The target is thioredoxin-dependent peroxiredoxin.

Target sequence: MLEKGQVAPDFTLLDSDGKEVSLSDHKGQWVVLYFYPRDNTSGCTKEACDFTETLPQFQELGCTVLGVSPDSVKSHKKFQEKHGLKVRLLSDPEREVLKAYGAWGKKKNYGKEYEGVIRSTYIIDPDGKVAWNWKNVRVRTKRKGQEVRHADAVLEKLKELETGWQKS

Starting minibinder sequence: QEQQELAGLSPAARRFYRRLRRILRQIPRGLSPRELEELARYFLRQARREGIDFEEFDEFQLEDDIYNMYDQ

Here is the predicted structure of the unmutated complex.
């Protein structure tokens, strides 16, 4: 897991249109980089829809939102079309970027041991450094009896970080 | 190992977790995507019938984990 203040590892991955996307292309912008297990599962769909719904607010703050999974380029395209997703999705089929960000690892649940994507989110600042992270993300949590969407928690943290960035 | 996974769960949640473990041990590898979805939905329905709170049981994590266990 990368820590606050570390330089975020650069990468080049393909988006759903087959276009190359590098982290370094986004220097000067905030980046939300989220890692999810698999297209079309209910949690992953809700997370992508949530980020799609909140995307205008991220854009207003000068932030790009990128989702990463081991699914193929074609799978991402179908996933976006099926659910009307506007969030940009990047294909990491060799799991190299997932591993570099600590978003791939061993799990032990229900008496079984296996490997998989660890749902994670990073905020990367305009200098390309990790500003914040969430490990073992739950797509929905409860606060005072109310559901809280992960994308809203990320947006709230970004607003705080952006405010501090303007003053420095 | 089981004791750590069950720590802090209600009695109903512990019973459900043990049933889930028992059933998953018997399911062979190689399930189709549709079969995996049906399996996850089955367990989600069982948790809801037993009144298990999603704070004790993350349904989205269960679905992800089932795919990870059987789509290897």
């Amino acid at each position: 897991m990368l820590e606050k203040g570390q330089v975020a590892p650069d990468f080049t991955l393909l988006d759903s249109d087959g276009k190359e996307v590098s982290l370094s292309d986004h220097k000067g912008q905030w980046v939300v980089l989220y890692f999810y297990p698999r297209d079309n599962t209910s949690g992953c769909t809700k997370e992508a829809c949530d980020f799609t719904e909140t995307l205008p607010q991220f854009q207003e703050l000068g932030c790009t939102v990128l989702g990463v999974s081991p699914d193929s380029v074609k799978s991402h395209k179908k996933f976006q079309e099926k659910h009307g997703l506007k969030v940009r999705l990047l294909s990491d089929p060799e799991r190299e970027v997932l591993k570099a960000y600590g978003a791939w690892g061993k799990k032990k649940n229900y008496g079984k041991e296996y490997e998989g994507v660890i749902r994670s989110t990073y905020i990367i600042d305009p200098d390309g450094k990790v500003a914040w992270n969430w490990k073992n993300v739950r797509v929905r949590t409860k606060r005072k009896g109310q559901e809280v969407r992960h994308a809203d928690a990320v947006l709230e943290k970004l607003k705080e970080l952006e405010t501090g960035w303007q003053k420095s | 190992q089981e004791q750590q996974e069950l720590a802090g769960l209600s009695p109903a949640a512990r019973r459900f977790y043990r049933r889930l473990r028992r059933i998953l041990r018997q399911i062979p590898r190689g399930l189709s995507p549709r079969e995996l979805e049906e399996l996850a939905r089955y367990f989600l329905r069982q948790a809801r019938r037993e009144g298990i709170d999603f704070e004790e049981f993350d349904e989205f994590q269960l679905e992800d984990d089932i795919y990870n266990m059987y789509d290897q």

All structures and binding effects described here were computed, and none was measured.

## Mutant 1

Leu24Ile/Leu62Phe/Asp64Ala/Asp71Asn was predicted to impair binding severely relative to the starting design, and gave no reliable bound structure. Binder Asp64 had formed a salt bridge with target Arg119 and a hydrogen bond with target Thr41, while Asp71 paired with target Arg38. Both leucines had touched target Tyr110. Removing acids that faced arginines was a plausible cost, though no replacement was tested separately.

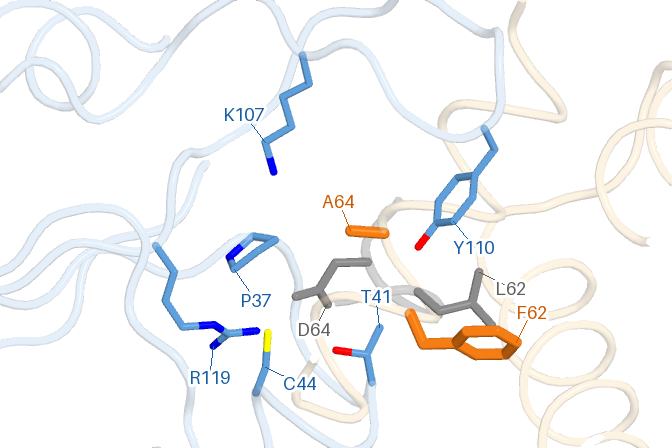
Asp64Ala and Leu62Phe are overlaid on the earlier pose near target Thr41, Tyr110 and Arg119, with old side chains gray, new ones orange and target residues blue. Only one of the repeated predictions is pictured each time, with dashes for its possible hydrogen bonds; only those that persist from model to model count as bonds in the text.

## Mutant 2

With Glu2Gln/Tyr17Leu/Glu55Asp/Phe60Asp, predicted affinity decreased. Binder Phe60 had rested against target Ser42, Gly43, Lys46 and Val139. Aspartate there gained a hydrogen bond to Ser42 and a salt bridge to Lys46 but lost Val139, and binder Glu63 lost a hydrogen bond to target Ser42. Contacts at the other replaced positions were unchanged, suggesting that the new polar bonds could not make up for the aromatic ring.

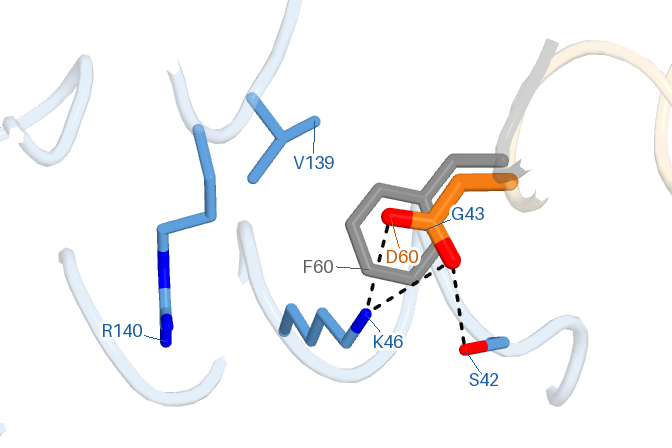
Phe60Asp is shown with target Ser42, Gly43, Lys46 and Val139.

## Mutant 3

The predicted effect of Glu5Lys/Phe60Leu was strongly negative, and the binder could not be placed with confidence. Binder Glu5 had hydrogen-bonded to the backbone of target Tyr110, and lysine reversed its charge. Leucine kept position 60 hydrophobic but lacked phenylalanine's broad, flat face. Either replacement could have been responsible.

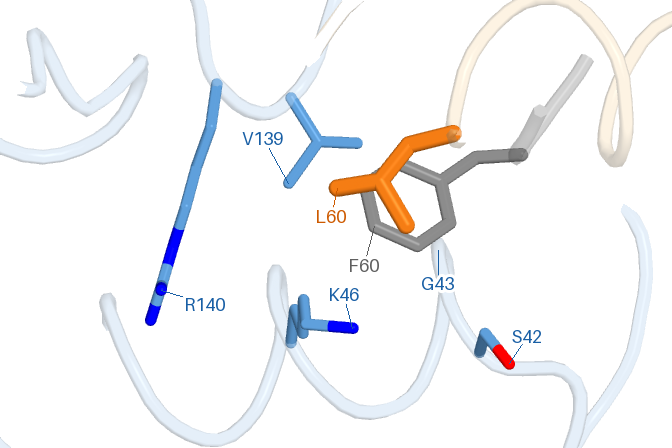
Phe60Leu is shown among target Ser42, Gly43, Lys46 and Val139.

## Mutant 4

Asn68Gln was predicted to improve binding, and this mutant became the current lead. The asparagine had touched only target Tyr114. Glutamine kept that contact, reached target Gly116 and hydrogen-bonded to the backbone of target Val117. Its extra methylene probably let the same amide group reach a backbone partner on the target's strand.

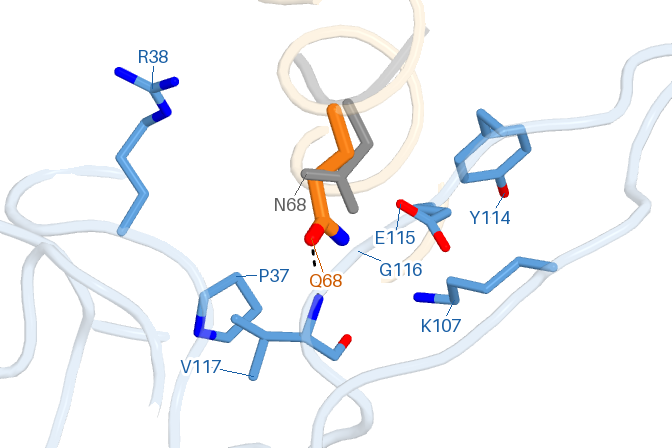
Asn68Gln is shown beside target Tyr114, Gly116 and Val117.

## Mutant 5

Glu38Arg left predicted affinity about the same and was not kept. Neither side chain, on the binder's third helix, made a lasting target contact, which may be why the charge reversal was tolerated. Binder Phe60 picked up a contact with target Arg140 without evident benefit.

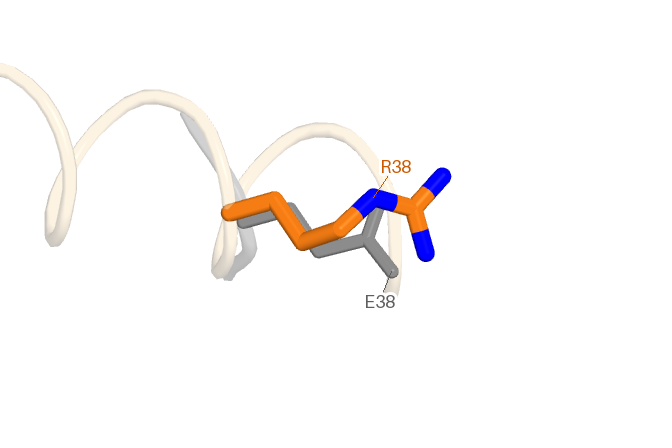
Glu38Arg is shown with no target residue near enough to draw.

## Mutant 6

Predicted affinity decreased sharply with Arg25Met/Phe54Tyr/Glu55Arg/Asp64Tyr, and no dependable complex emerged. In the current lead, binder Glu55 and Asp64 formed salt bridges with target Arg138 and Arg119, respectively. Binder Phe54 lay against target Thr141 and Lys142, while Arg25 had no stable partner. Facing one arginine with a like charge and the other with a bulky neutral ring may have disrupted both pairings.

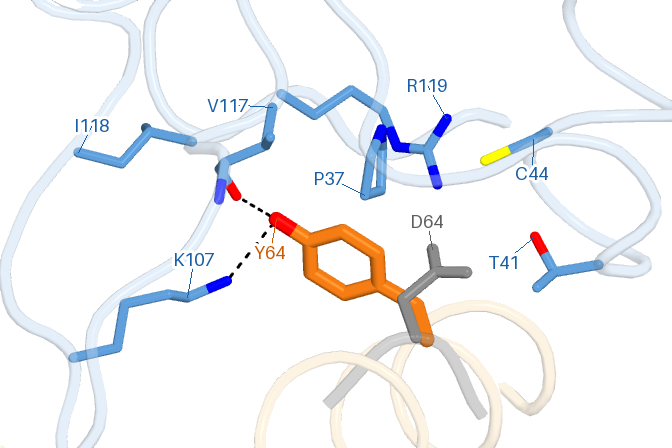
Asp64Tyr is shown with target Pro37, Thr41 and Arg119.

## Mutant 7

Phe54Trp/Glu63His was predicted to impair binding. Tryptophan preserved the binder loop's contacts with target Arg138, Thr141 and Lys142. Histidine, like the glutamate before it, touched target Thr41 and hydrogen-bonded to the side chain and backbone of target Ser42. With so much retained, the contacts did not explain the decline.

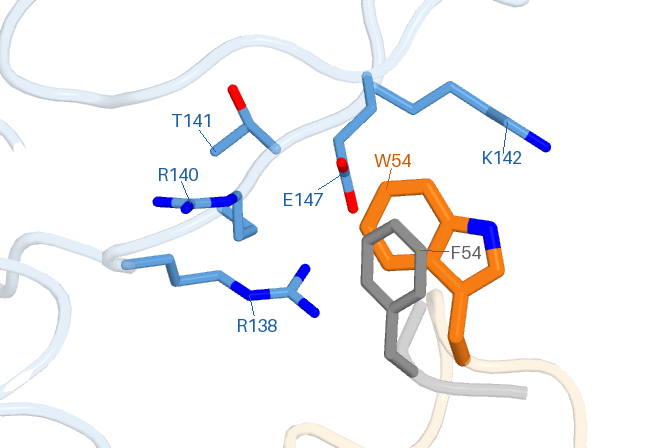
Phe54Trp is shown near target Arg138, Thr141 and Lys142.

## Mutant 8

For Arg21Ile/Glu55Ser/Leu62Ser/Gln68Arg, the predicted effect was strongly negative, and the binding mode was uncertain. Binder Arg21 and Leu62 had touched target Tyr110, Glu55 had paired with target Arg138, and Gln68 had bonded to the backbone of target Val117. The mutant gave up an acid and some hydrophobic surface, and would have put a positive charge near target Lys107. Any of these could have contributed.

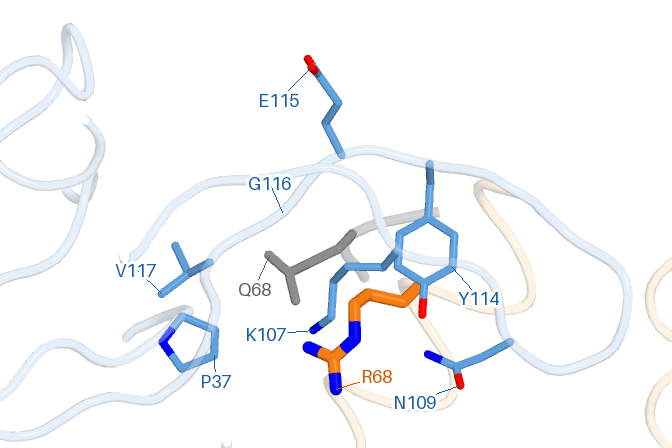
Gln68Arg is overlaid on the earlier pose near target Lys107, Tyr114 and Val117.

## Mutant 9

Glu5Ala/Leu20Ala/Glu55Asp/Glu63Asp decreased predicted affinity. Binder Glu5 had only grazed the target in the current lead, and Ala20 still touched target Tyr110 as leucine had. Asp63 retained the contacts with target Thr41 and Ser42. The clearest shift was at binder position 55, which left target Arg138 and Lys142 for a salt bridge with target Lys46. Shortening all these side chains together may have loosened the fit.

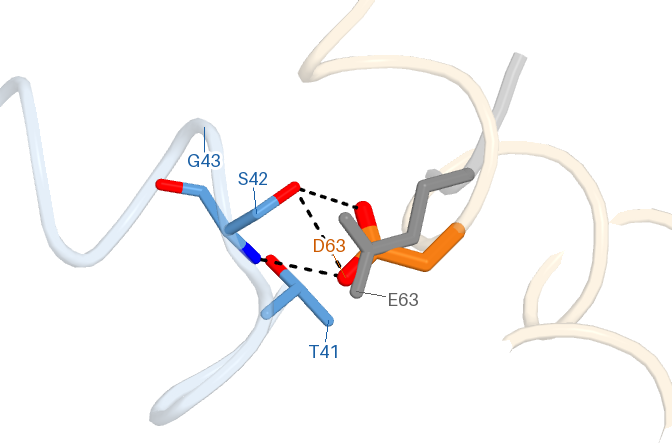
Glu63Asp is shown beside target Thr41, Ser42 and Gly43.

## Mutant 10

The predicted effect of Leu24Met/Arg25Glu/Phe54Leu/Phe60Leu was negative. Binder position 24 still touched target Tyr110, and position 25 still had no partner. Leu54, however, lost the phenylalanine's contacts with target Arg138, Thr141 and Lys142, and Leu60 fell short of target Val139. Aspartate at position 60 had also missed Val139, hinting that the ring's reach mattered.

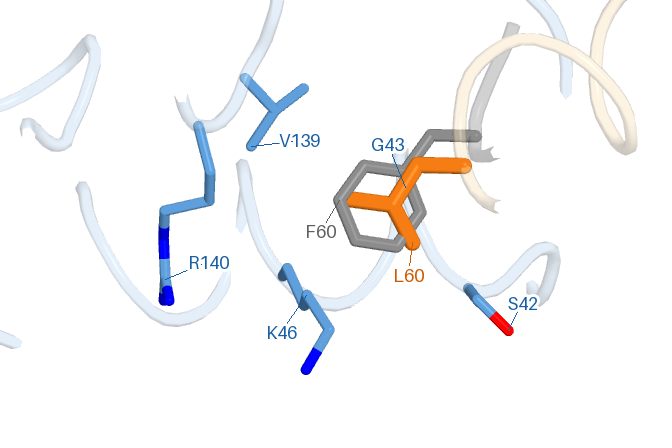
Phe60Leu is shown with target Ser42, Lys46, Val139 and Arg140.

## Mutant 11

Ile52Val made no appreciable difference to predicted binding, so the current lead stayed. Neither residue at this binder loop position engaged the target consistently, and losing a methyl group apparently cost little. New contacts elsewhere, including binder Phe57 against target Tyr110, brought no clear advantage.

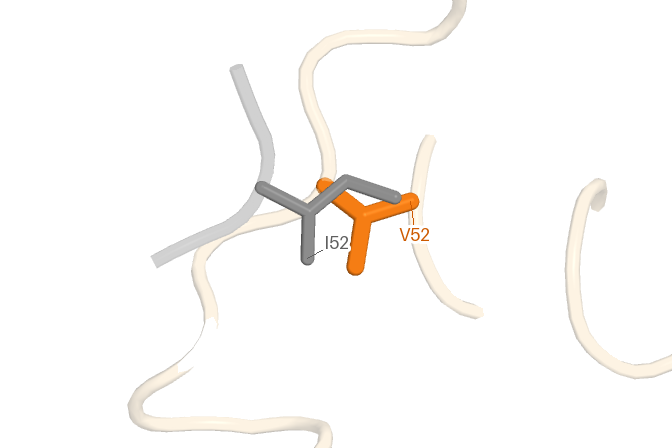
Ile52Val is shown with no target residue close enough to include.

## Mutant 12

Asp65Trp/Tyr70Trp was predicted to impair binding greatly, leaving no trustworthy placement of the binder. On its fourth helix, Asp65 had formed a salt bridge with target Lys107, hydrogen-bonded to target Tyr114 and touched target Tyr110. Binder Tyr70 had hydrogen-bonded to target Lys112. A large indole probably suited the small acid's site poorly, though its effect could not be separated from that of Trp70.

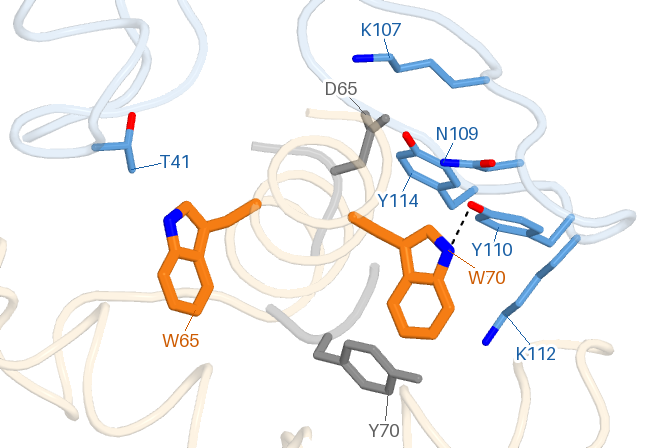
Asp65Trp and Tyr70Trp are shown with target Lys107, Tyr110, Lys112 and Tyr114.

## Mutant 13

With Gln68Glu, predicted affinity was essentially unchanged, and glutamine was retained. Glutamate preserved the contacts with target Tyr114, Gly116 and Val117 and added a salt bridge to target Lys107. A charged group must shed some water to enter an interface, and that cost may have offset the new attraction.

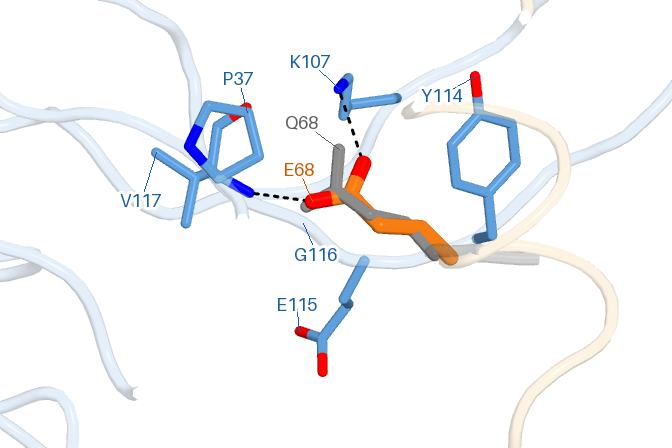
Gln68Glu is shown near target Lys107, Tyr114, Gly116 and Val117.

## Mutant 14

The predicted effect of Tyr17Leu was neutral, and it was not carried forward. On the binder's second helix, leucine met target Tyr110 just as tyrosine had, so this contact did not seem to require an aromatic ring. That also made Tyr17Leu a less likely cause of the decline in mutant 2.

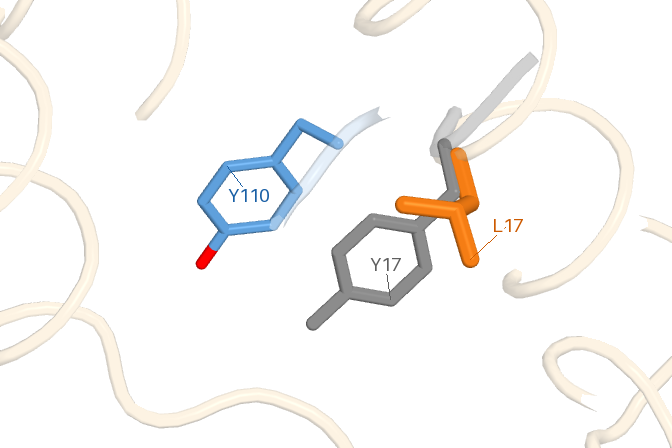
Tyr17Leu is shown beside target Tyr110.

## Mutant 15

Predicted affinity increased with Tyr70Phe/Asp71Glu, which became the current lead. Without its hydroxyl, binder position 70 no longer bonded to or touched target Lys112, while Glu71 kept the salt bridge to target Arg38.

The larger change was around target Tyr110, which left Tyr17, Leu20 and Arg21 on the binder's second helix and met Tyr42 and Phe43 on its third. The gain may have come from this rearrangement, but the local contacts did not reveal which replacement prompted it.

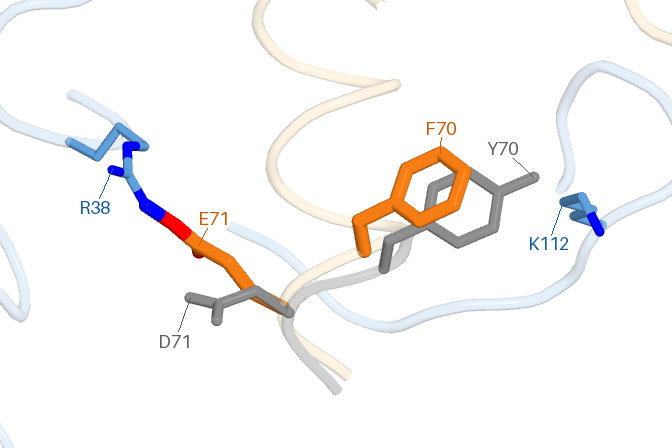
Tyr70Phe and Asp71Glu are shown with target Arg38 and Lys112.

## Mutant 16

Ile27Leu/Glu56Thr/Gln68Asp/Met69Ile was predicted to improve binding and took over as the current lead. Binder Asp68 gave up target Gly116 and Val117 but formed salt bridges with target Arg38 and Lys107. Ile69 kept target Lys112 and Tyr114 while releasing Asn109 and Tyr110. Binder position 56 still bonded to target Arg138 through its backbone, and position 27 remained out of contact.

A short acid shared between basic side chains offered a plausible explanation, since glutamate at position 68 had paired only with Lys107. Asp68 was never tested alone, however.

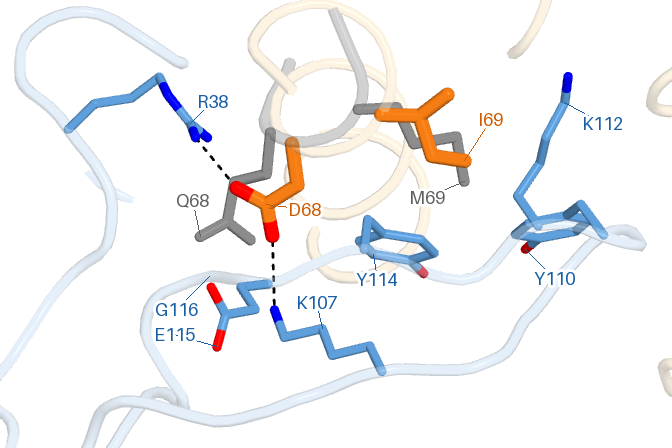
Gln68Asp and Met69Ile are shown among target Arg38, Lys107, Lys112 and Tyr114.

## Mutant 17

Ala47Val/Asp65Glu had a negative predicted effect. Binder position 47 touched target Tyr110 before and after. Glu65 still lay against target Tyr110 and Tyr114, but its hydrogen bond went to Tyr110, whereas the aspartate's had gone to Tyr114. Both replacements added bulk beside the same target ring, so crowding or the redirected bond may have been the cost.

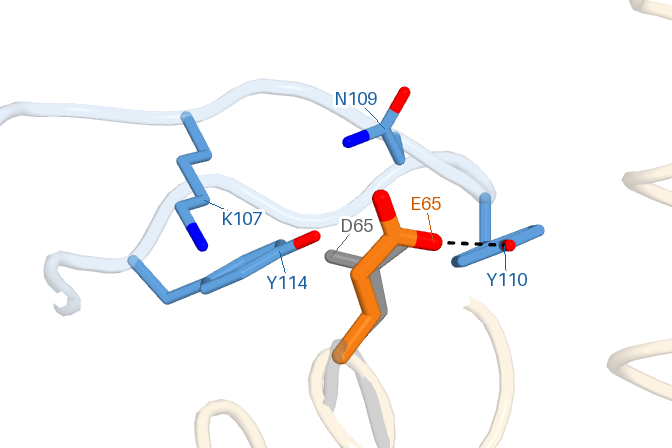
Asp65Glu is shown with target Lys107, Tyr110 and Tyr114.

## Mutant 18

Predicted affinity decreased steeply with Leu27Tyr/Glu50Gln/Phe60Asp/Ile69Arg. Binder Asp60 again bonded to target Ser42 and Lys46, but lost the ring's contacts with target Val139 and Arg140. Arg69 left target Tyr114 and brought a positive charge close to target Lys112. Gln50 lost target Asn109 and Gly111, while position 27 still made no contact. Poorer packing and charge repulsion probably acted together.

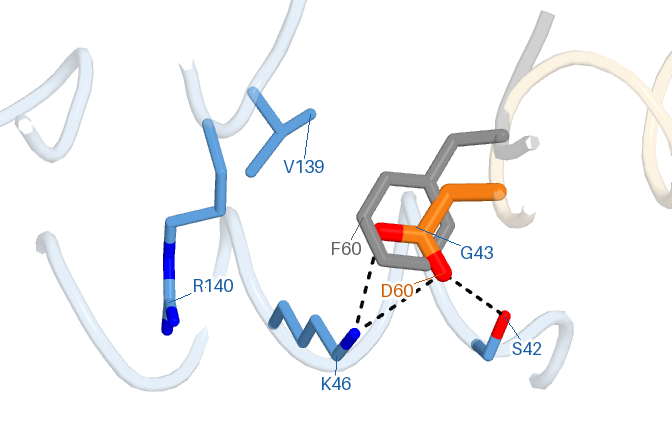
Phe60Asp is shown near target Ser42, Lys46, Val139 and Arg140.

## Mutant 19

Leu62Pro/Ile69Met was predicted to impair binding severely. Binder Leu62 had rested on target Tyr110, which proline only brushed, although Met69 added a contact with that ring. In the preceding binder loop, Thr56 and Asp58 lost target Arg138, and Glu59 paired with it instead. Methionine at position 69 had been present in earlier leads, so proline was the likelier cause, perhaps by distorting the fourth helix.

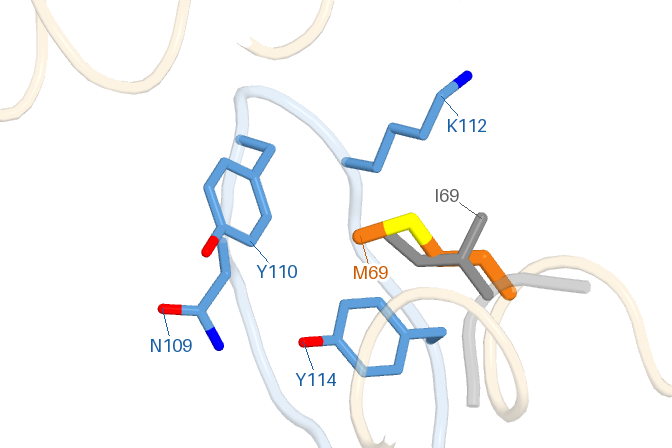
Ile69Met is shown with target Tyr110, Lys112 and Tyr114.

## The resulting design

The best design overall was mutant 16, with predicted binding far better than that of the start. It carried Ile27Leu/Glu56Thr/Asn68Asp/Met69Ile/Tyr70Phe/Asp71Glu, having reached Asp68 by way of glutamine.

Final sequence: QEQQELAGLSPAARRFYRRLRRILRQLPRGLSPRELEELARYFLRQARREGIDFETFDEFQLEDDIYDIFEQ

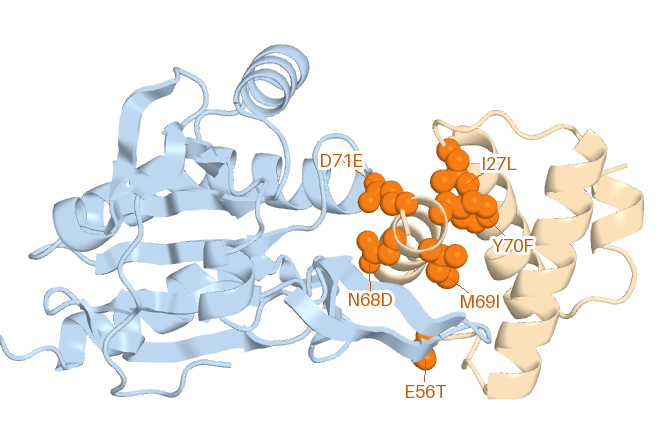
The final complex is shown with the target pale blue, the binder pale orange and side chains that differ from the start as orange spheres.

## What this target wants

The predictions favored an acidic fourth helix facing the target's basic residues. Binder Asp64 paired with target Arg119, Asp68 with target Arg38 and Lys107, and Glu71 with Arg38. In the adjoining loop, binder Asp58 and the backbone of Thr56 held target Arg138. Binder Glu63 hydrogen-bonded to target Ser42 and Gly43, and Asp65 to target Tyr114. Length appeared to matter alongside charge, since aspartate and glutamate found different partners at positions 65 and 68.

They also favored hydrophobic support for those acids: phenylalanine at binder position 60, spanning target Ser42, Lys46 and Val139, and isoleucine or methionine at 69 against target Lys112 and Tyr114. Target Tyr110 was surrounded by binder Leu62 and by Phe43, Gln46 and Ala47 of the third helix, with binder Tyr42 and Glu50 bonding to its backbone.

The predictions disfavored mutants that removed the ring at binder position 60, removed the acid at 63 or 64, enlarged Asp65, put arginine at 68 or 69, or put proline at 62. Each of those replacements came with others, so these were patterns across mutants and their individual costs remained unknown.